Changes to a minibinder against a Cercospora AA1-like domain-containing protein

The starting design was a 78-residue minibinder that laid three strands against strands and loops of its target, an AA1-like domain-containing protein from Cercospora. All structures and binding changes here are computational predictions rather than experimental observations.

Target sequence: MHFSTLLAAGAASLVAAAPAPQGQPAPSTLLVGTFKVSQFNYTCEAGNANNCQWSFNLGIWGEGENHPAAPGPYFCEGSSANSFFKACNRINDTQTLLAYIPPSNMLQFQYDVDVESDMTTYAYFAQALVRPNDAAQPQNFQVPETAVKQYAMSDSC

Starting binder: QKFTKEDFEIAKRVAREFLNANGFTDVKVRKNDIGQLKVSAKDEDGEIWVFFVQYKDRELKDIIRDIIDEIIELVKRR

Predicted starting complex, target first:
Amino acid sequence: MHFSTLLAAGAASLVAAAPAPQGQPAPSTLLVGTFKVSQFNYTCEAGNANNCQWSFNLGIWGEGENHPAAPGPYFCEGSSANSFFKACNRINDTQTLLAYIPPSNMLQFQYDVDVESDMTTYAYFAQALVRPNDAAQPQNFQVPETAVKQYAMSDSC
Amino acid sequence: QKFTKEDFEIAKRVAREFLNANGFTDVKVRKNDIGQLKVSAKDEDGEIWVFFVQYKDRELKDIIRDIIDEIIELVKRR
């Protein structure tokens, strides 16, 4: 199976700053945030890649119009049993941090900000390749945001 | 596997009924175009709790199981 996301992850590591229009970033689309990881721990049992655990402390830095900072730290944890983003420790009613390490080891971050005045949720994303069971894997690192998406806050129930 | 309007209504009802049964109120369920269900609810102290479930490319029974599992974890963590 072709995983363009794995190749794109390598390309994303190489994507420094394709020139955006100079000096004219759109205010609501400006990616101002950086995920800050500390005490990163990612281990798998020897001979069993399906038995991994991960944990770390996470903050989101950078202040912008629909992007409040949440420096934390907020504790995030999961395992190979998690097939999807897992919410980190609670922040408040409108801000949620989430993380997930898929089998590709491309750690995924999501920061959701509910903006009630707009009836809009702003979701900010970042990715970083990590290594389990590796003494060279940094325990503290930063990952700039790479994408933002908006979706309507449609109330249900 | 397509997540239909009917599937979404079932998922919302399951989330509401299970959270209400465990003392939560103001249950909200939203879906987004990146394949996530976002579920929030208010506890007895008025604090809002949130979890996410993947719905894209999944059968409804598996989505419902994940919703219930997340609620069980939420109740334990509260």

The binder's first strand and following loop lay along target Phe125, Lys149, Tyr151 and Met153. Its second strand faced target Gln110, Asp112 and Asp114, and its third met target Phe84, Arg90, Asp93 and Leu98. Each round began from the current lead, the best design so far.

The first change was Arg30Ile, in the first strand. The arginine formed a salt bridge with target Asp114, hydrogen-bonded to Thr121 and rested against Met153. With Arg30Ile, the binder ranked far higher in predicted binding and became the current lead. Isoleucine packed against target Met153 and Ser154, suggesting that a compact, strand-favoring hydrophobic residue was worth more here than arginine's polar contacts.

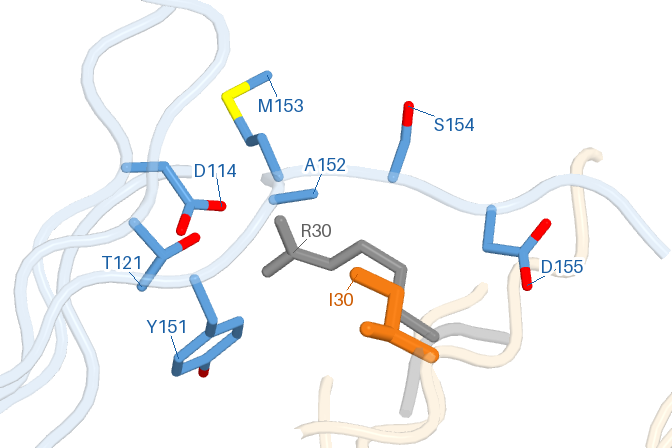
Arg30Ile near target Asp114, Thr121, Met153 and Ser154, with the old side chain gray, the new one orange and target residues blue. Each close-up shows one of several predicted models, with close polar atoms joined by dashes; the discussion ignores those that don't recur across predictions.

Next came Asn32Val with Ile48Gly. Asn32, in the first strand, lay against target Tyr151, while Ile48, in the third, made backbone hydrogen bonds to target Arg90 and Asp93. Introducing the pair sharply decreased predicted affinity, and no reliable pose emerged. Losing the asparagine or loosening the strand with glycine could each have been responsible.

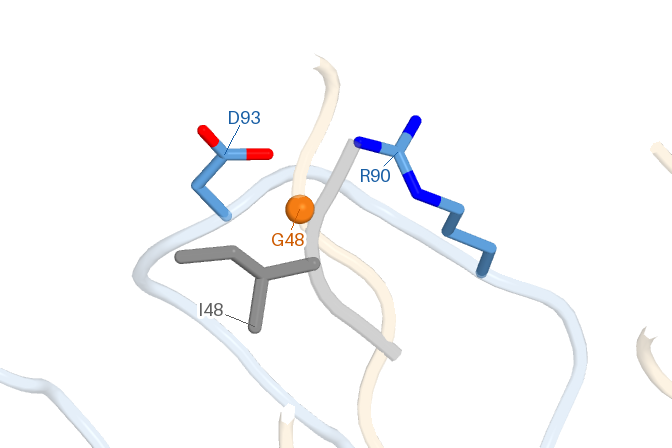
Ile48Gly beside target Arg90 and Asp93.

Val53Trp enlarged a third-strand residue that only grazed target Phe84. It greatly weakened modelled binding. Tryptophan gained no closer contact, and the binder shifted, losing contacts with target Met153, Asp112 and Arg90. Binder Arg77 now paired with target Glu77 but also approached the like-charged target Lys86. The rigid ring probably did not fit the original arrangement.

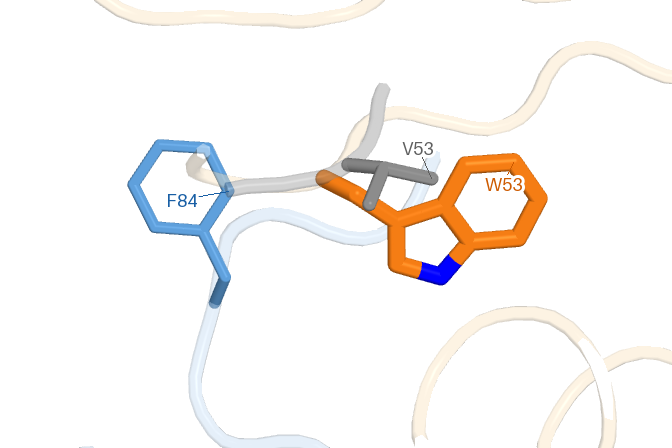
Val53Trp beside target Phe84.

Asp33Glu lengthened a loop residue with no lasting target contact. This change decreased the binder's computed affinity. Glutamate merely brushed target Gln150 and Tyr151, which does not explain the loss, though the shorter aspartate may have suited the turn better.

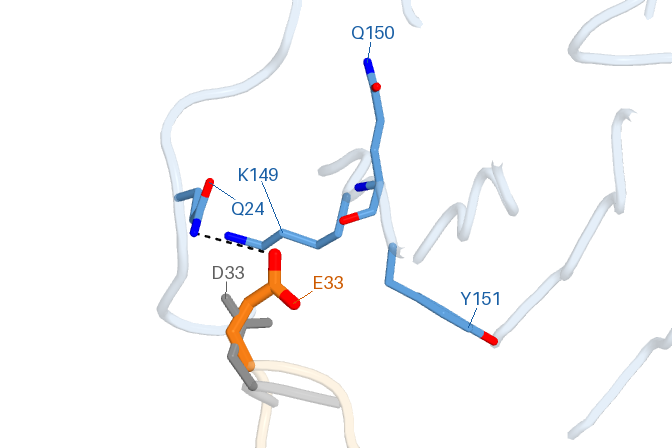
Asp33Glu near target Gln150 and Tyr151.

Gly46Ser and Val53Met came together in the third strand, where glycine made no stable contact and valine skimmed target Phe84. The pair was predicted to be roughly neutral for binding. Serine lightly touched target Asp93, and methionine grazed Phe84, perhaps flexing where tryptophan could not. Binder Lys38 lost its salt bridge to target Asp112, apparently at little cost.

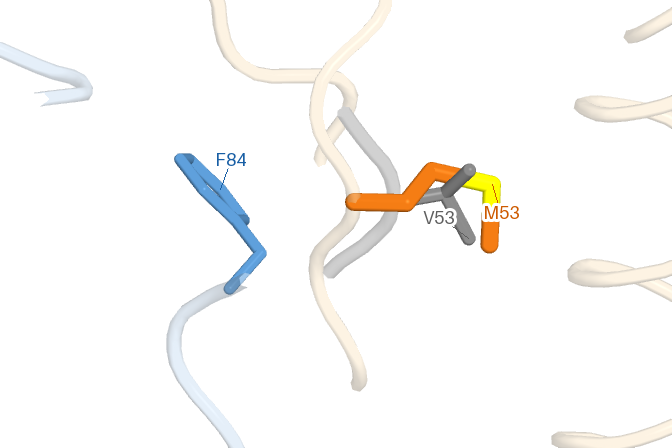
Val53Met beside target Phe84, with the old binder laid onto the new pose.

Arg16Ala trimmed a first-helix residue that had no regular partner on the target. Swapping in alanine left an about equally good binder in the prediction. Alanine found no partner either, as expected outside the interface.

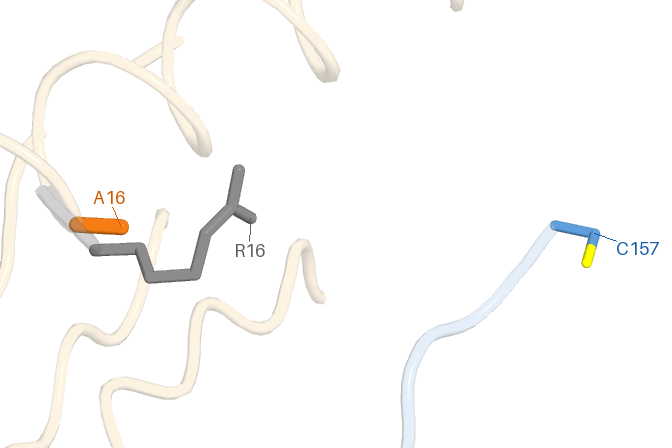
Arg16Ala with target Cys157.

Asn32Asp put a charge on the residue lying against target Tyr151. With it, the binder ranked far below the current lead in predicted binding and could not be placed with confidence. Since the two side chains are nearly the same shape, the likely cause was the negative charge or the loss of the amide's hydrogen-bond donor.

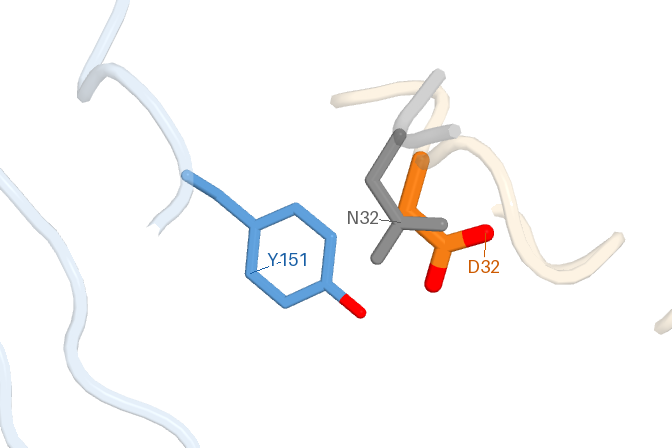
Asn32Asp beside target Tyr151.

Phe52Tyr added a hydroxyl to the third-strand ring resting on target Leu98. Introducing it decreased modelled affinity. Tyrosine kept that contact and hydrogen-bonded to target Asp112, which lost its salt bridge with binder Lys38. That loss had been tolerated earlier, so the trouble may have been the cost of stripping water from the hydroxyl and the acid.

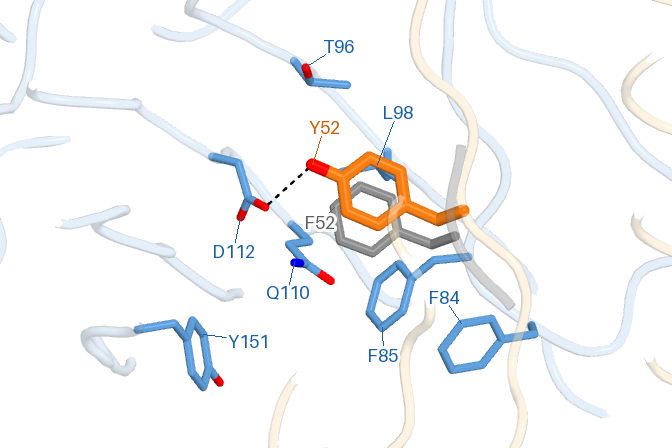
Phe52Tyr near target Leu98 and Asp112.

Lys38Val replaced the second-strand lysine that paired with target Asp112 and Asp114 and leaned on Tyr151. It severely weakened predicted binding, leaving no dependable pose. A short, uncharged side chain presumably left this acidic patch without a countercharge.

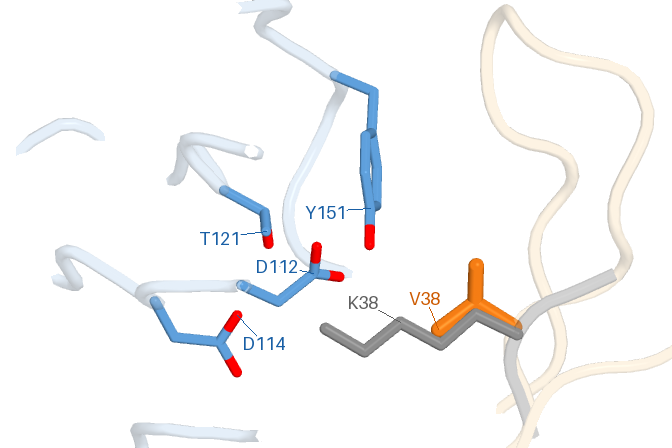
Lys38Val, laid onto the earlier design's pose, near target Asp112, Asp114 and Tyr151.

The next round combined Ile34Leu and Ile48Phe. In the loop, Ile34 touched target Phe125 and Lys149, while Ile48 held target Arg90 and Asp93 through its backbone. Together the changes increased computed affinity, and this design became the current lead. Leucine additionally reached target Tyr151, and phenylalanine kept the bond to target Arg90 and the packing against Asp93, though not the bond to it. Contacts with target Ser154 and Asp112 lapsed elsewhere. A better fit among the target's aromatic rings is plausible, but neither change was tested alone.

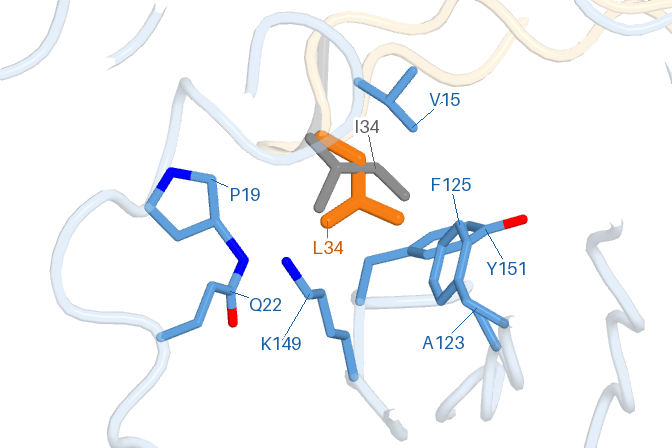
Ile34Leu near target Phe125, Lys149 and Tyr151, with the old binder laid onto the new pose.

Asn32Ala and Leu34Ala shortened two residues that between them covered target Phe125, Lys149 and Tyr151. The pair was predicted to be highly detrimental to binding, and no convincing pose remained. Two methyl groups probably could not cover that surface, although each one's share of the loss is unknown.

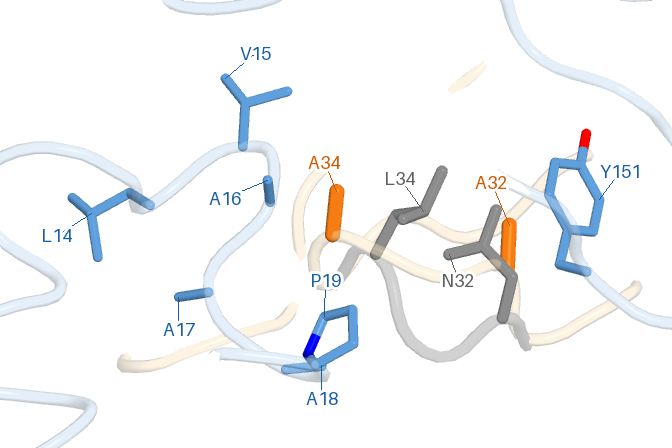
Leu34Ala and Asn32Ala, laid onto the earlier design's pose, near target Pro19 and Tyr151.

Gln36Leu removed a second-strand amide that lay against target Phe84 and hydrogen-bonded to Gln110. Swapping in leucine left a far weaker binder in the prediction, with its placement uncertain. Leucine cannot make that hydrogen bond, and hydrophobic contact alone seemed insufficient.

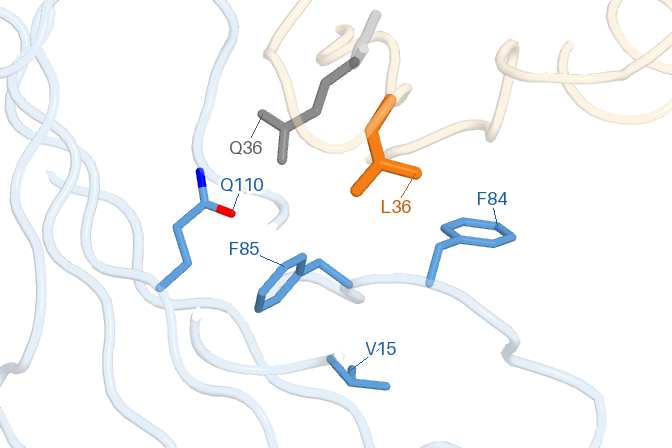
Gln36Leu near target Phe84 and Gln110.

Leu34Met and Phe48Asn revisited the residues facing the target's Phe125 patch and Arg90 loop, respectively. With both, the binder ranked alongside the current lead in predicted binding. Methionine kept leucine's partners, asparagine made backbone bonds to target Arg90 and Asp93, and binder Lys38 settled against target Tyr151. Position 48 thus seemed to work largely through its backbone.

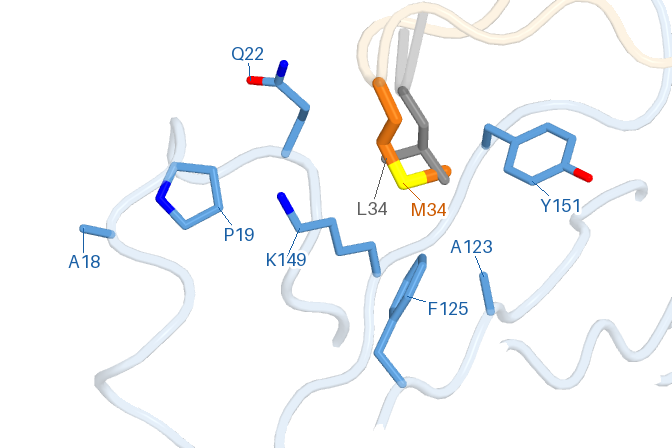
Leu34Met near target Phe125, Lys149 and Tyr151.

Val27Ile added a methyl group to a loop residue lying off the interface. Introducing it left computed affinity essentially unchanged, and isoleucine likewise stayed clear of the target. Binder Phe48 lost its backbone bond to target Arg90, for no evident reason.

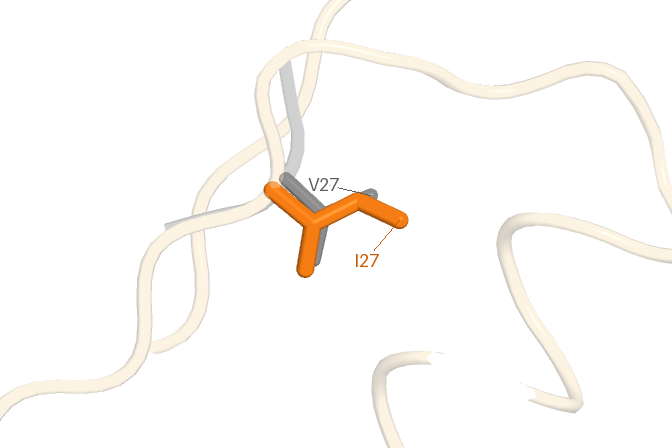
Val27Ile, with no target residue close enough to draw.

Leu34Val and Asp57Leu altered two loops. Leu34 spanned target Phe125, Lys149 and Tyr151, whereas Asp57 had no persistent contact. The pair greatly weakened modelled binding. The binder shifted, valine retained only target Lys149, and Leu57 stayed unengaged. Valine was probably too short to reach the rings, though the change at 57 may also have disturbed its own loop.

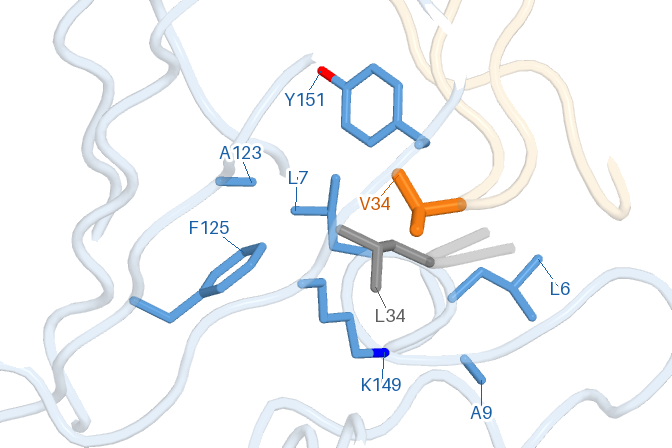
Leu34Val near target Phe125, Lys149 and Tyr151.

Asp33Trp placed a large ring where aspartate now just brushed target Tyr151. This change steeply decreased the binder's predicted affinity. Yet tryptophan contacted target Gln22, Gly23, Lys149 and Tyr151 and hydrogen-bonded to the Gln150 backbone. Those gains do not explain the result; as with glutamate, the loop may have needed aspartate to hold its shape.

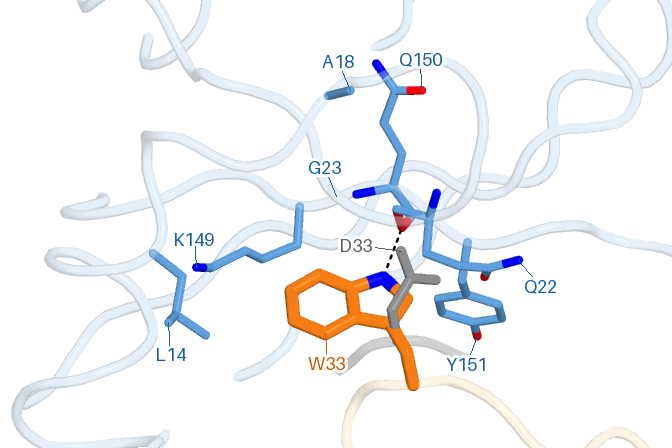
Asp33Trp near target Gln22, Gly23, Lys149, Gln150 and Tyr151.

Gln54Pro changed a third-strand residue resting on target Phe84. It was predicted to be about neutral for binding. Proline kept the contact, and binder Phe52 also reached that ring, so the glutamine's amide was probably dispensable.

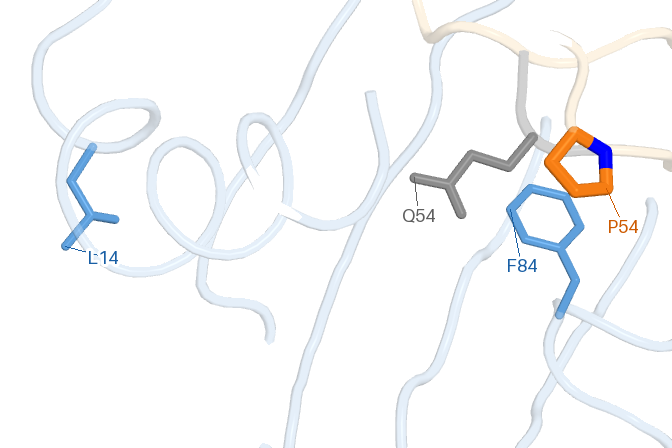
Gln54Pro beside target Leu14 and Phe84.

Glu47Asp shortened the third-strand acid that paired with target Arg90. Swapping in aspartate left a binder expected to be about as good. The salt bridge gave way to simple packing, while binder Ile30, Lys38 and Phe52 picked up target Ser154, Tyr151 and Phe84, respectively. Either the bridge mattered little or these contacts compensated.

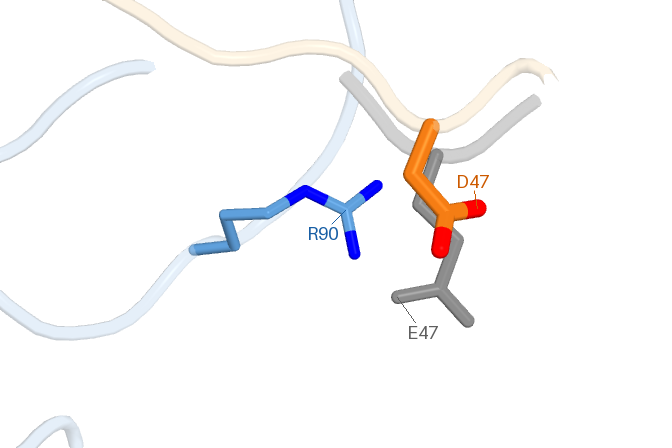
Glu47Asp beside target Arg90.

Gln36Glu turned the amide beside target Phe84 and Gln110 into an acid. With it, the binder ranked far below the current lead in predicted binding and had no trustworthy pose. Like leucine, charged glutamate lacks a side-chain hydrogen-bond donor, which may explain both results, and the target's acidic patch may also have repelled it.

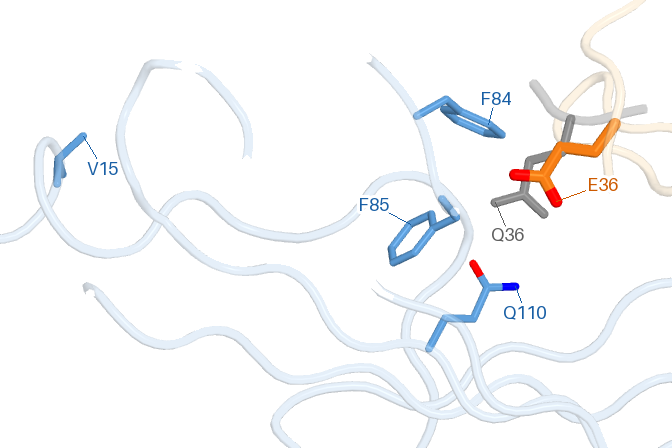
Gln36Glu near target Phe84 and Gln110.

The best design overall carried forward only Arg30Ile, Ile34Leu and Ile48Phe. It ranked far above the start in predicted binding, with a confidently modelled interface.

Final binder: QKFTKEDFEIAKRVAREFLNANGFTDVKVIKNDLGQLKVSAKDEDGEFWVFFVQYKDRELKDIIRDIIDEIIELVKRR

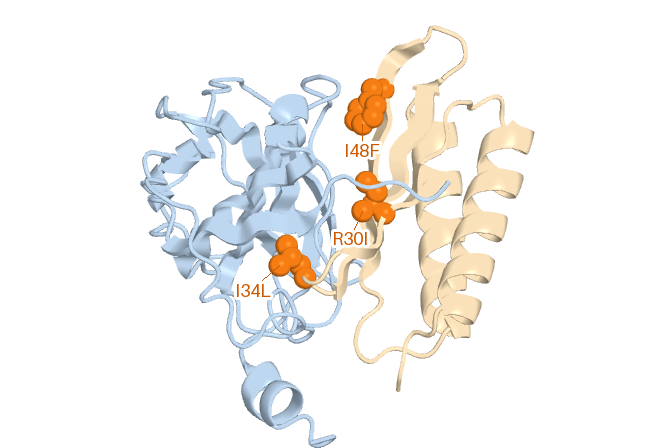
The final complex, with the target pale blue, the binder pale orange and side chains that differ from the start as orange spheres.

Against this target, the predictions favor a compact hydrophobic residue at binder position 30, beside target Met153, and one with the reach of leucine or methionine at 34, across target Phe125, Lys149 and Tyr151. They also favor specific polar residues: asparagine at 32 against target Tyr151, glutamine at 36 for target Gln110, and lysine at 38 for target Asp114. On the third strand, they favor phenylalanine over tyrosine at 52, against target Leu98, and allow more freedom at 47, 48 and 54.

They argue against turning the binder's amides at 32 and 36 into acids, making 36 or 38 hydrophobic, enlarging Asp33, putting tryptophan at 53 and, less certainly, shortening residue 34. Extra contacts alone did not ensure better predicted binding; the side chain's size and polarity had to suit the site.